The binder covers a patch of strands and adjoining loops on RimI, a ribosomal protein S18 acetylase from Bacteroidota. This surface mixes nonpolar side chains with polar groups and exposed backbone.

Target sequence: MEQLKRTTSTDSNFKSMVTLLDADLAERDGDDNAFYAQFNGIVHLKYCVVYYIDNLPVGCGAFKPFNETTIEVKRMFILPSHRGKSIASKVLNELELWAKELNYYSSVLETGLRQPEAIALYKKNGYTIIPNYPPYEKMENSVCFNKLL

Starting minibinder, 68 residues: QRPRKPLTPREQELREFLLEILSDLKRRGELSEKLIPDIWEVVRKKMPDVSFETYLDVVARIFRKVNQ

Folding the sequences together gives this model.
């Protein structure tokens, strides 16, 4: 049975997913890890989603305010064993729905240029590549996206 | 509903500039949110003091209204 839960960064299942995400990012980012880690903290994230299959957390995502009209999507992660099942799209859609309920009109995010699965996910979900926004302006391996909600 | 800050005088100038661009694109049947990066390049040249965050905030407030 599949379930989506809206929660905060104090949720132990969200924290567990982020721990796995952080390990994956450290492996992928190499020498850049310290730079990205300073912007990827979860302290005080108020808008988090955890996806469950049979009461087991298998995916997460979050957002935070970016400006008056725009959220920034953060902490998207799906367990490798559960990828390719549209779970990431379901998490993303729930975050977008939640943002719309809170009267946000737009969404931005950053992902790695060498993460073709993530890039394909966001393009499939209506996101368009935009110029890198701070702090990613000089990061050659970052790609930024925007979607009007 | 979350209240919004009023636009500054500079942001109002940006809004008026964007309304001209978006309205023209709409009239020509060419308006699309996929043009947001291209329109940003125009804004950046004309109003170099405007940040991308400010641009995105203002365009997001007006885009769907123009596109209706």
């Amino acid at each position: 049975m599949e379930q989506l839960k809206r929660t905060t960064s104090t949720d132990s299942n969200f924290k567990s997913m982020v721990t796995l995400l952080d390990a994956d990012l450290a492996e992928r980012d190499g020498d850049d890890n310290a730079f990205y880690a300073q912007f990827n903290g979860i302290v005080h994230l108020k808008y988090c989603v955890v996806y469950y299959i049979d009461n087991l957390p298998v995916g997460c995502g979050a957002f935070k305010p970016f400006n008056e009209t725009t959220i920034e999507v953060k902490r998207m992660f799906i367990l490798p064993s559960h990828r390719g099942k549209s779970i990431a799209s379901k998490v993303l859609n729930e975050l977008e729905l939640w943002a719309k309920e809170l009267n946000y009109y737009s969404s931005v995010l950053e992902t790695g240029l060498r993460q073709p699965e993530a890039i394909a996910l966001y393009k499939k979900n209506g996101y368009t590549i935009i110029p890198n926004y701070p702090p990613y302006e000089k990061m050659e391996n970052s790609v930024c996206f925007n979607k009007l909600l | 509903q979350r209240p919004r800050k009023p636009l500054t005088p500079r942001e109002q100038e940006l809004r008026e500039f964007l309304l001209e661009i978006l309205s023209d694109l709409k009239r020509r049947g060419e308006l699309s949110e996929k043009l947001i990066p291209d329109i940003w390049e125009v804004v950046r040249k004309k109003m170099p003091d405007v940040s991308f965050e400010t641009y995105l905030d203002v365009v997001a407030r007006i885009f769907r209204k123009v596109n209706q």

All structures, and every effect of an edit on binding, are computed rather than measured. Each design edits the best design so far, initially the starting minibinder, and is compared with it. Edits carry forward only where stated.

## Design 1

Problem: Binder Ile36 rests on target Leu148, while Ala60 grazes target Thr69, Tyr105, Ser106 and Leu148. What does p.Ile36Tyr + p.Ala60Ser do?

Solution: The pair is predicted to destabilize the complex. No reliable structure emerges; added bulk at 36 or polarity at 60 could be responsible.

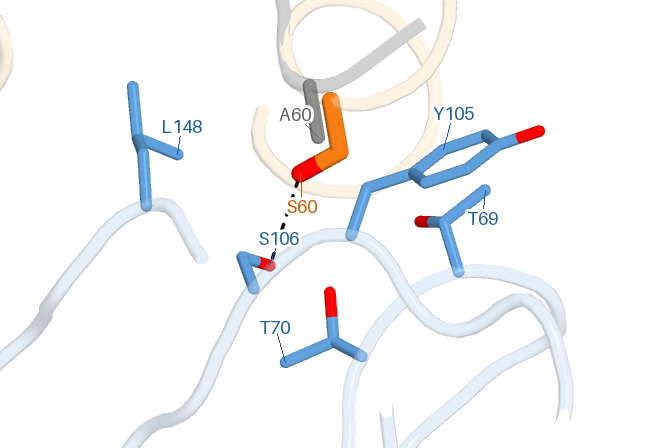
The p.Ala60Ser edit near target Thr69, Tyr105 and Leu148, with the old side chain gray, the new one orange and target residues blue. The close-ups each come from a single predicted structure, whose polar contacts are dashed; a bond that most other predictions lack is treated as absent in the text.

## Design 2

Problem: Binder Trp40 lies against target Pro131. How does p.Trp40Leu fare?

Solution: It is predicted to bind worse. Its contacts are uncertain, but leucine probably covers the proline less well than a broad aromatic ring.

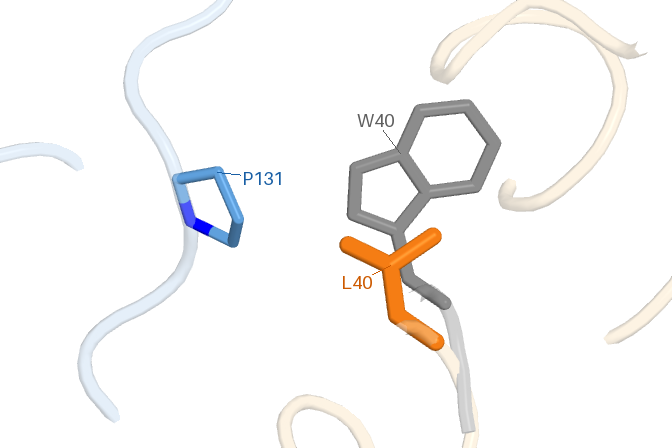
The p.Trp40Leu edit beside target Pro131.

## Design 3

Problem: Binder Lys34 brushes target Thr128, and Arg64 hydrogen-bonds to the backbone of target Leu148 and Leu149. What follows from p.Lys34Glu + p.Arg64His?

Solution: The combination is computed to be unfavorable. Histidine may be too short to reach that backbone, though the geometry is unresolved and the charge reversal could also matter.

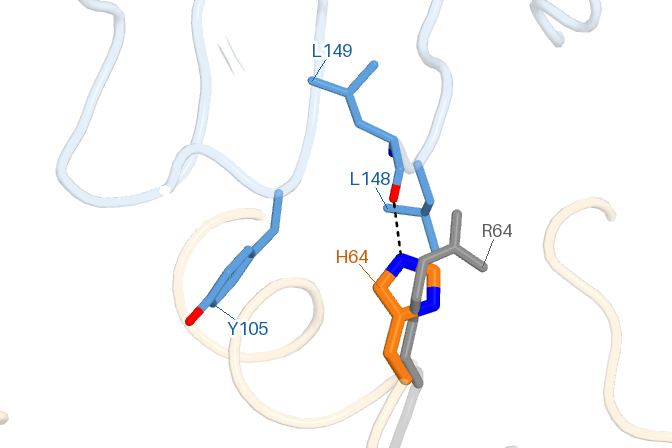
The p.Arg64His edit near target Tyr105, Leu148 and Leu149.

## Design 4

Problem: Binder Arg2 makes a salt bridge and a backbone hydrogen bond with target Glu68 and leans on Tyr104; binder Lys5 also touches Glu68. What about p.Arg2Leu + p.Lys5Gln?

Solution: Predicted binding worsens. The binder cannot be placed reliably, but removing positive charges beside a glutamate plausibly costs attraction.

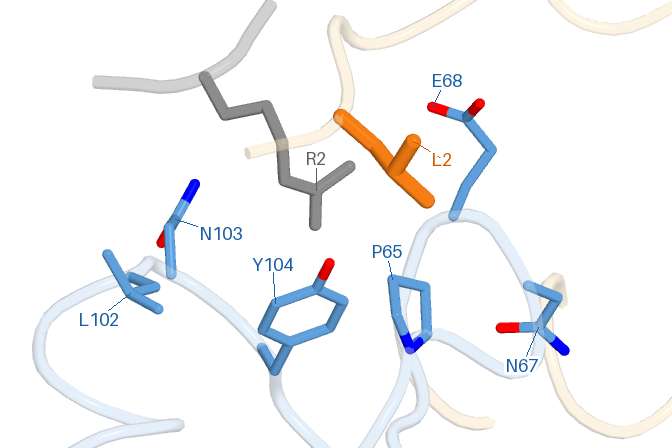
The p.Arg2Leu edit, superimposed on the earlier pose, near target Glu68 and Tyr104.

## Design 5

Problem: Binder Asp57 touches target Asn67 and hydrogen-bonds to both backbone and side chain of target Thr69. What is the effect of p.Asp57Thr?

Solution: The edit is predicted to destabilize the complex. Although its position is uncertain, a lone hydroxyl probably cannot replace the carboxylate's bonds.

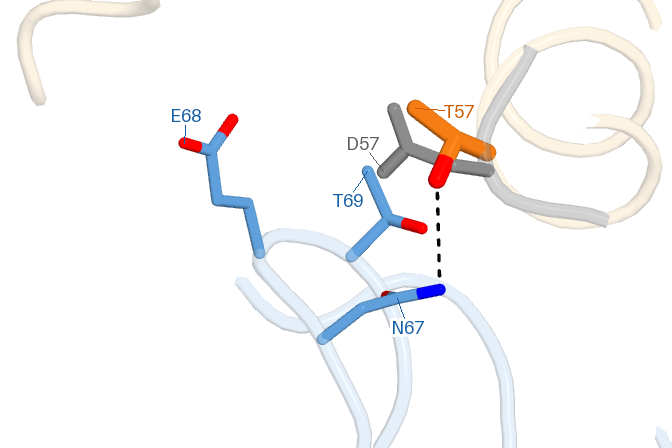
The p.Asp57Thr edit beside target Asn67, Glu68 and Thr69.

## Design 6

Problem: Binder Phe63 sits against target Leu148. How does p.Phe63Gln compare?

Solution: It is computed to be unfavorable. There is no dependable model, but a polar amide is likely a poorer partner for leucine.

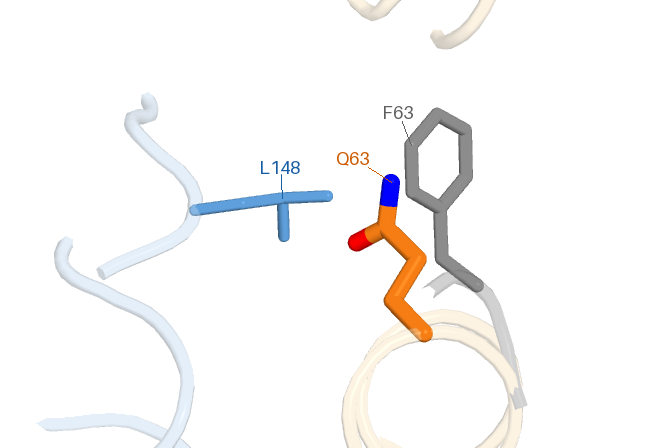
The p.Phe63Gln edit, overlaid on the earlier pose, beside target Leu148.

## Design 7

Problem: Binder Glu41 skims target Pro131, and Asp57 bonds to target Thr69. What happens with p.Glu41Arg + p.Asp57Asn?

Solution: This design is predicted to bind worse, and its contacts are unresolved. Asparagine swaps a hydrogen-bond acceptor for a donor, which may suit Thr69 poorly, but the new arginine could contribute.

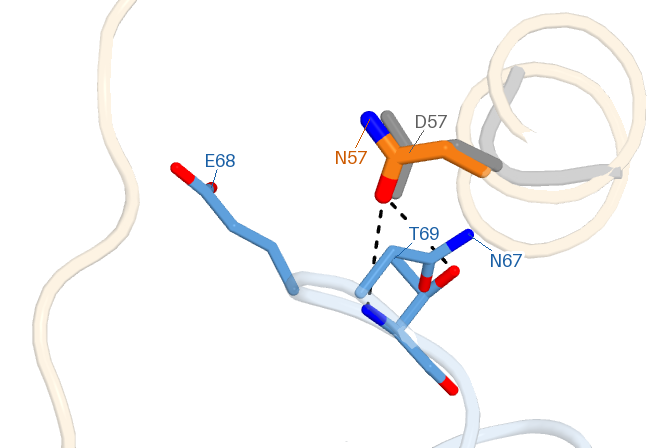
The p.Asp57Asn edit near target Asn67, Glu68 and Thr69.

## Design 8

Problem: Binder Arg4 hydrogen-bonds to target Tyr105 and the backbone of Glu68 and Asn103, also touching Thr69. Binder Glu53 meets target Phe66 and bonds through its backbone to Asn67. What does p.Arg4Pro + p.Glu53Val do?

Solution: The pair is predicted to stabilize the complex, and both edits are kept. Pro4 makes only glancing contacts, while Val53 preserves the glutamate's. Target Pro131 trades binder Trp40 for Phe52. Proline may stiffen the binder's loop, and valine may better suit nonpolar Phe66; their contributions cannot be separated.

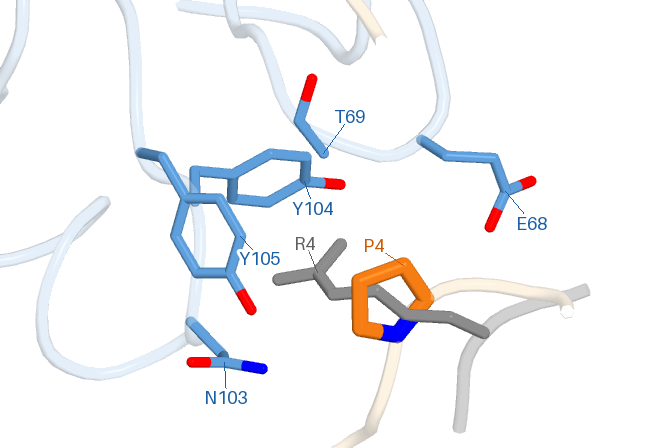
The p.Arg4Pro edit near target Glu68, Thr69, Asn103 and Tyr105.

## Design 9

Problem: Binder Lys5 lies along target Glu68 and bonds to it through its own backbone. How does p.Lys5Arg fare?

Solution: Worse binding is predicted. No trustworthy structure explains why, but positive charge alone seems insufficient.

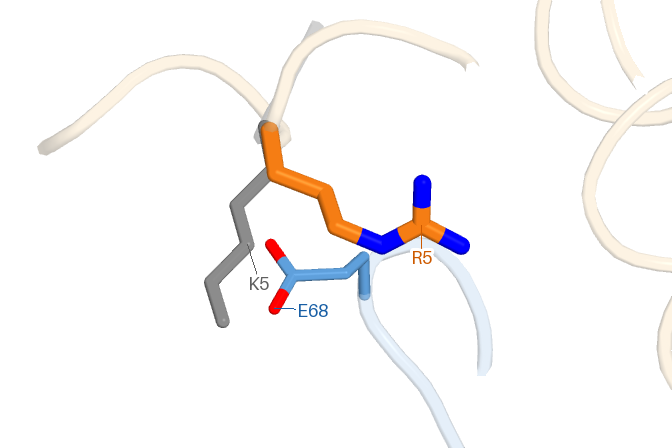
The p.Lys5Arg edit beside target Glu68.

## Design 10

Problem: Binder Lys34 grazes target Thr128; Arg64 touches target Leu148 and bonds to the backbone there and at Leu149. What about p.Lys34Arg + p.Arg64Met?

Solution: Together they are computed to be unfavorable. The arrangement is uncertain and neither edit is isolated, but methionine cannot donate arginine's hydrogen bonds.

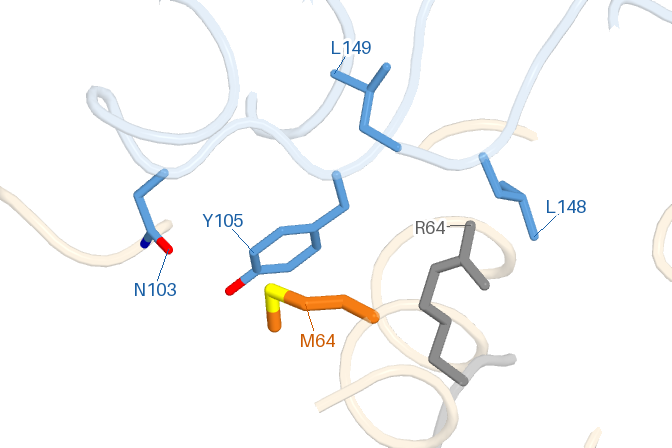
The p.Arg64Met edit, placed on the earlier pose, near target Tyr105, Leu148 and Leu149.

## Design 11

Problem: Binder Phe52 presses on target Ile130 and Pro131. What follows from p.Phe52Leu?

Solution: The design is predicted to bind far better and becomes the best design so far. Leu52 meets target Pro131 and Tyr133, and binder Trp40 regains Pro131. The smaller side chain probably lets both residues fit against this loop.

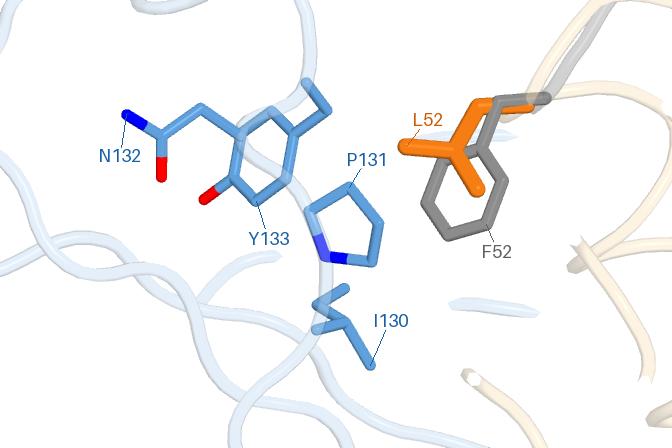
The p.Phe52Leu edit beside target Ile130, Pro131 and Tyr133.

## Design 12

Problem: Binder Ala60 lightly contacts target Thr69, Tyr105, Ser106 and Leu148. What does p.Ala60Phe do?

Solution: It is predicted to destabilize the complex greatly. No reliable placement emerges; the space is probably too tight for a ring.

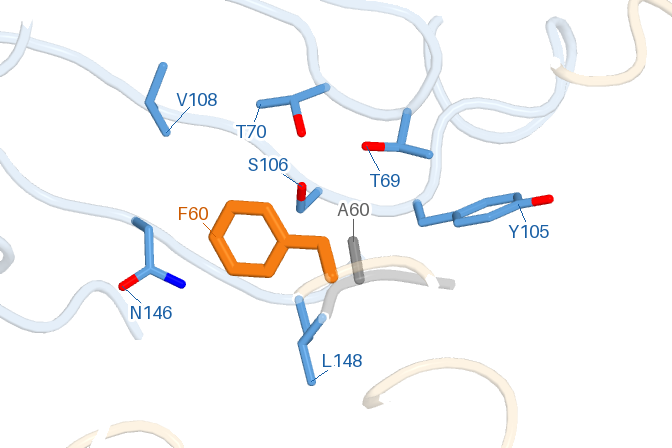
The p.Ala60Phe edit among target Thr69, Tyr105, Ser106 and Leu148.

## Design 13

Problem: Binder Ile36 contacts target Leu148. How does p.Ile36Ala compare?

Solution: Predicted binding is far worse. The new contacts are unknown, but a methyl group likely leaves a gap beside the leucine.

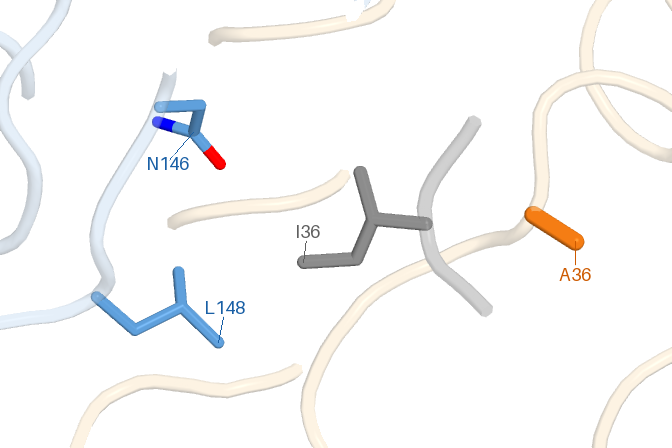
The p.Ile36Ala edit near target Asn146 and Leu148.

## Design 14

Problem: Binder Asp57 touches target Asn67 and hydrogen-bonds with Thr69. What happens with p.Asp57Tyr?

Solution: The edit is computed to be highly unfavorable. Tyr57 touches target Glu68 and Thr69 but hydrogen-bonds only to Glu68. Binder Arg61 gains a salt bridge to Glu68, while Arg2 loses its bonds to target Glu68 and Asn103. The new bonds apparently cannot replace the network that compact aspartate supports.

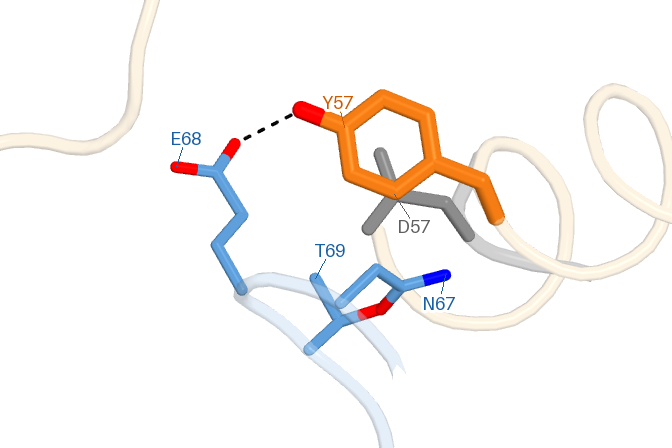
The p.Asp57Tyr edit beside target Asn67, Glu68 and Thr69.

## Design 15

Problem: Binder Arg2 bonds with target Glu68, Asn103 and Tyr104, while Val53 meets target Phe66 and Asn67. What about p.Arg2Asp + p.Val53His?

Solution: This pair is predicted to bind worse. Asp2 has no lasting target contact, whereas His53 keeps valine's contacts and adds a bond to the Phe66 backbone and packing against Asn67. Losing arginine's interactions may outweigh those gains.

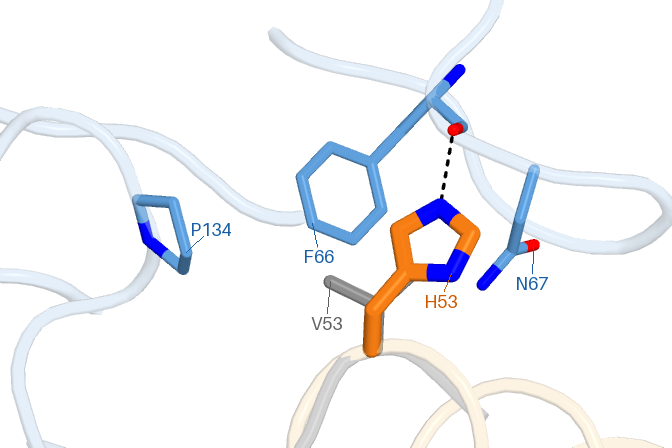
The p.Val53His edit near target Phe66, Asn67 and Pro134.

## Design 16

Problem: Binder Leu52 rests on target Pro131 and Tyr133, and Arg64 bonds to target Leu148 and Leu149. How does p.Leu52Tyr + p.Arg64Ser fare?

Solution: Strong destabilization is predicted. Tyr52 keeps both partners and bonds to the Pro131 backbone, but Ser64 makes no stable contact. Among other shifts, binder Trp40 loses Pro131 and Arg61 loses target Tyr105. Crowding at 52 and lost reach at 64 may both contribute.

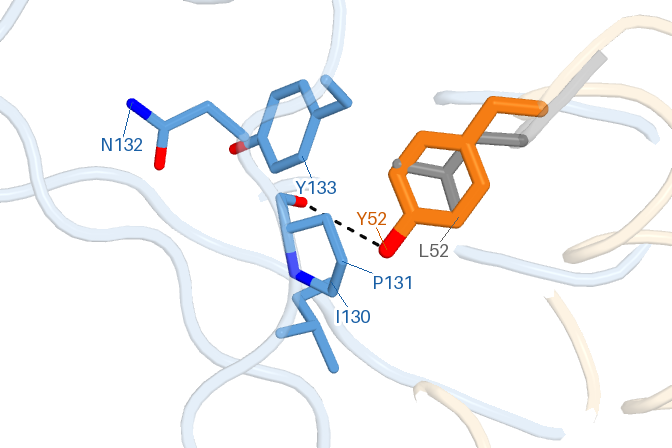
The p.Leu52Tyr edit beside target Ile130, Pro131 and Tyr133.

## Design 17

Problem: Binder Ile62, in the third helix, has no persistent target contact. What does p.Ile62Ala do?

Solution: It is computed to be favorable and carries forward. Ala62 also stays off the target, but binder Leu56 gains contact with target Ile130, and Ala60 and Arg64 with target Tyr105. Trimming the side chain may let the helix settle differently.

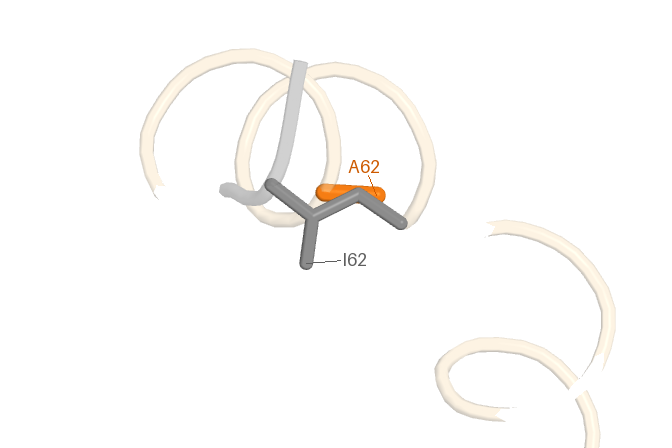
The p.Ile62Ala edit, with no target residue near enough to draw.

## Design 18

Problem: Binder Leu56 nestles against target Phe66 and Ile130. What follows from p.Leu56Thr?

Solution: The design is predicted to bind much worse. Thr56 merely brushes Phe66 and nearby residues and misses Ile130, probably being too short and polar for this patch.

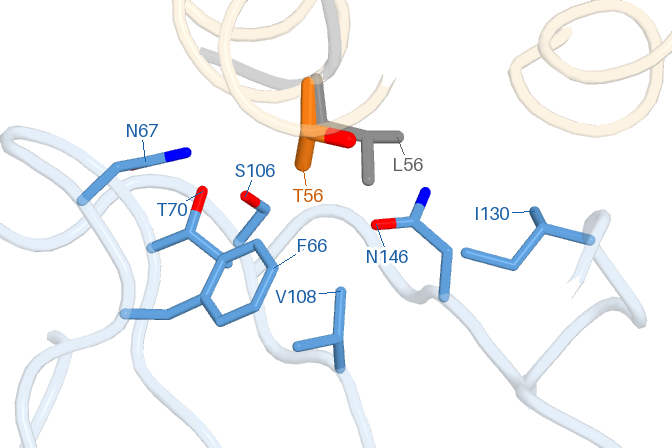
The p.Leu56Thr edit near target Phe66, Thr70 and Ile130.

## Design 19

Problem: Binder Pro3 grazes target Asn103; Glu33 touches target Leu148 and hydrogen-bonds to its backbone. What happens with p.Pro3Lys + p.Glu33Gln?

Solution: The pair is predicted to stabilize the complex and is kept. Both positions retain their contacts, while binder Arg2 gains hydrogen bonds to target Tyr104 and the Asn103 backbone. A freer loop, or an amide better suited to backbone bonding, could explain the gain.

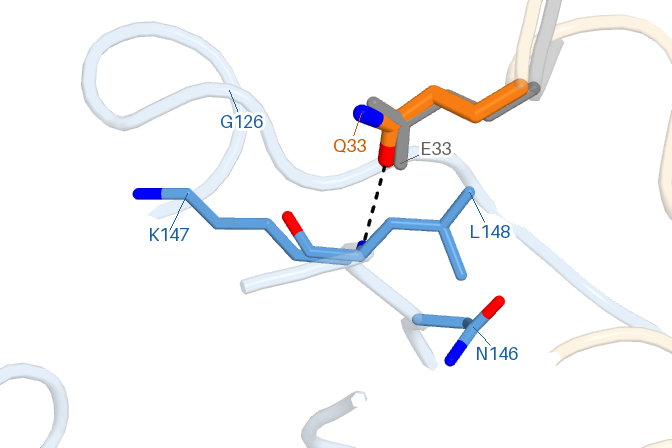
The p.Glu33Gln edit near target Lys147 and Leu148.

## What the target wants

Design 19 is the best overall and is predicted to bind far better than the start. It carries p.Pro3Lys + p.Arg4Pro + p.Glu33Gln + p.Phe52Leu + p.Glu53Val + p.Ile62Ala.

Final sequence: QRKPKPLTPREQELREFLLEILSDLKRRGELSQKLIPDIWEVVRKKMPDVSLVTYLDVVARAFRKVNQ

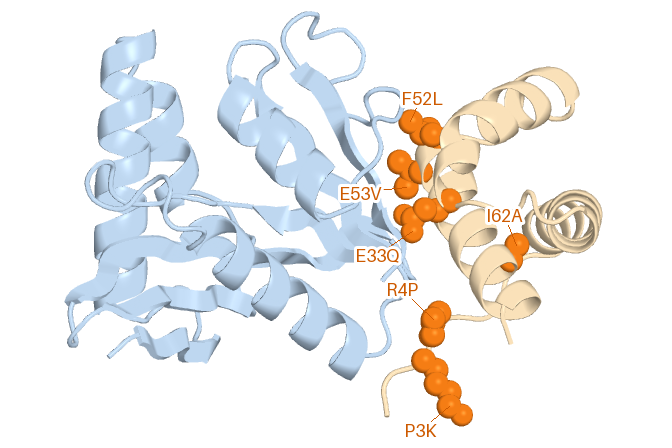
The final complex, with the target pale blue, the binder pale orange and side chains differing from the start as orange spheres.

The predictions favor nonpolar side chains of well-matched size: binder Ile36 and Phe63 on target Leu148, Leu56 on target Ile130, Trp40 and Leu52 around target Pro131, and possibly Val53 on target Phe66. Small alanine is preferred at binder position 60, facing the target, and at 62, off the interface.

Among polar contacts, they favor binder Asp57 bonding to target Thr69, and Arg2 and Lys5 beside target Glu68. Binder Arg64 also appears worth keeping, though its evidence, like that for Arg2, comes only from paired edits.

They disfavor rings at binder positions 52, 57 and 60, smaller or more polar side chains at 36, 40, 56 and 63, and removing positive charge at 2 and 5.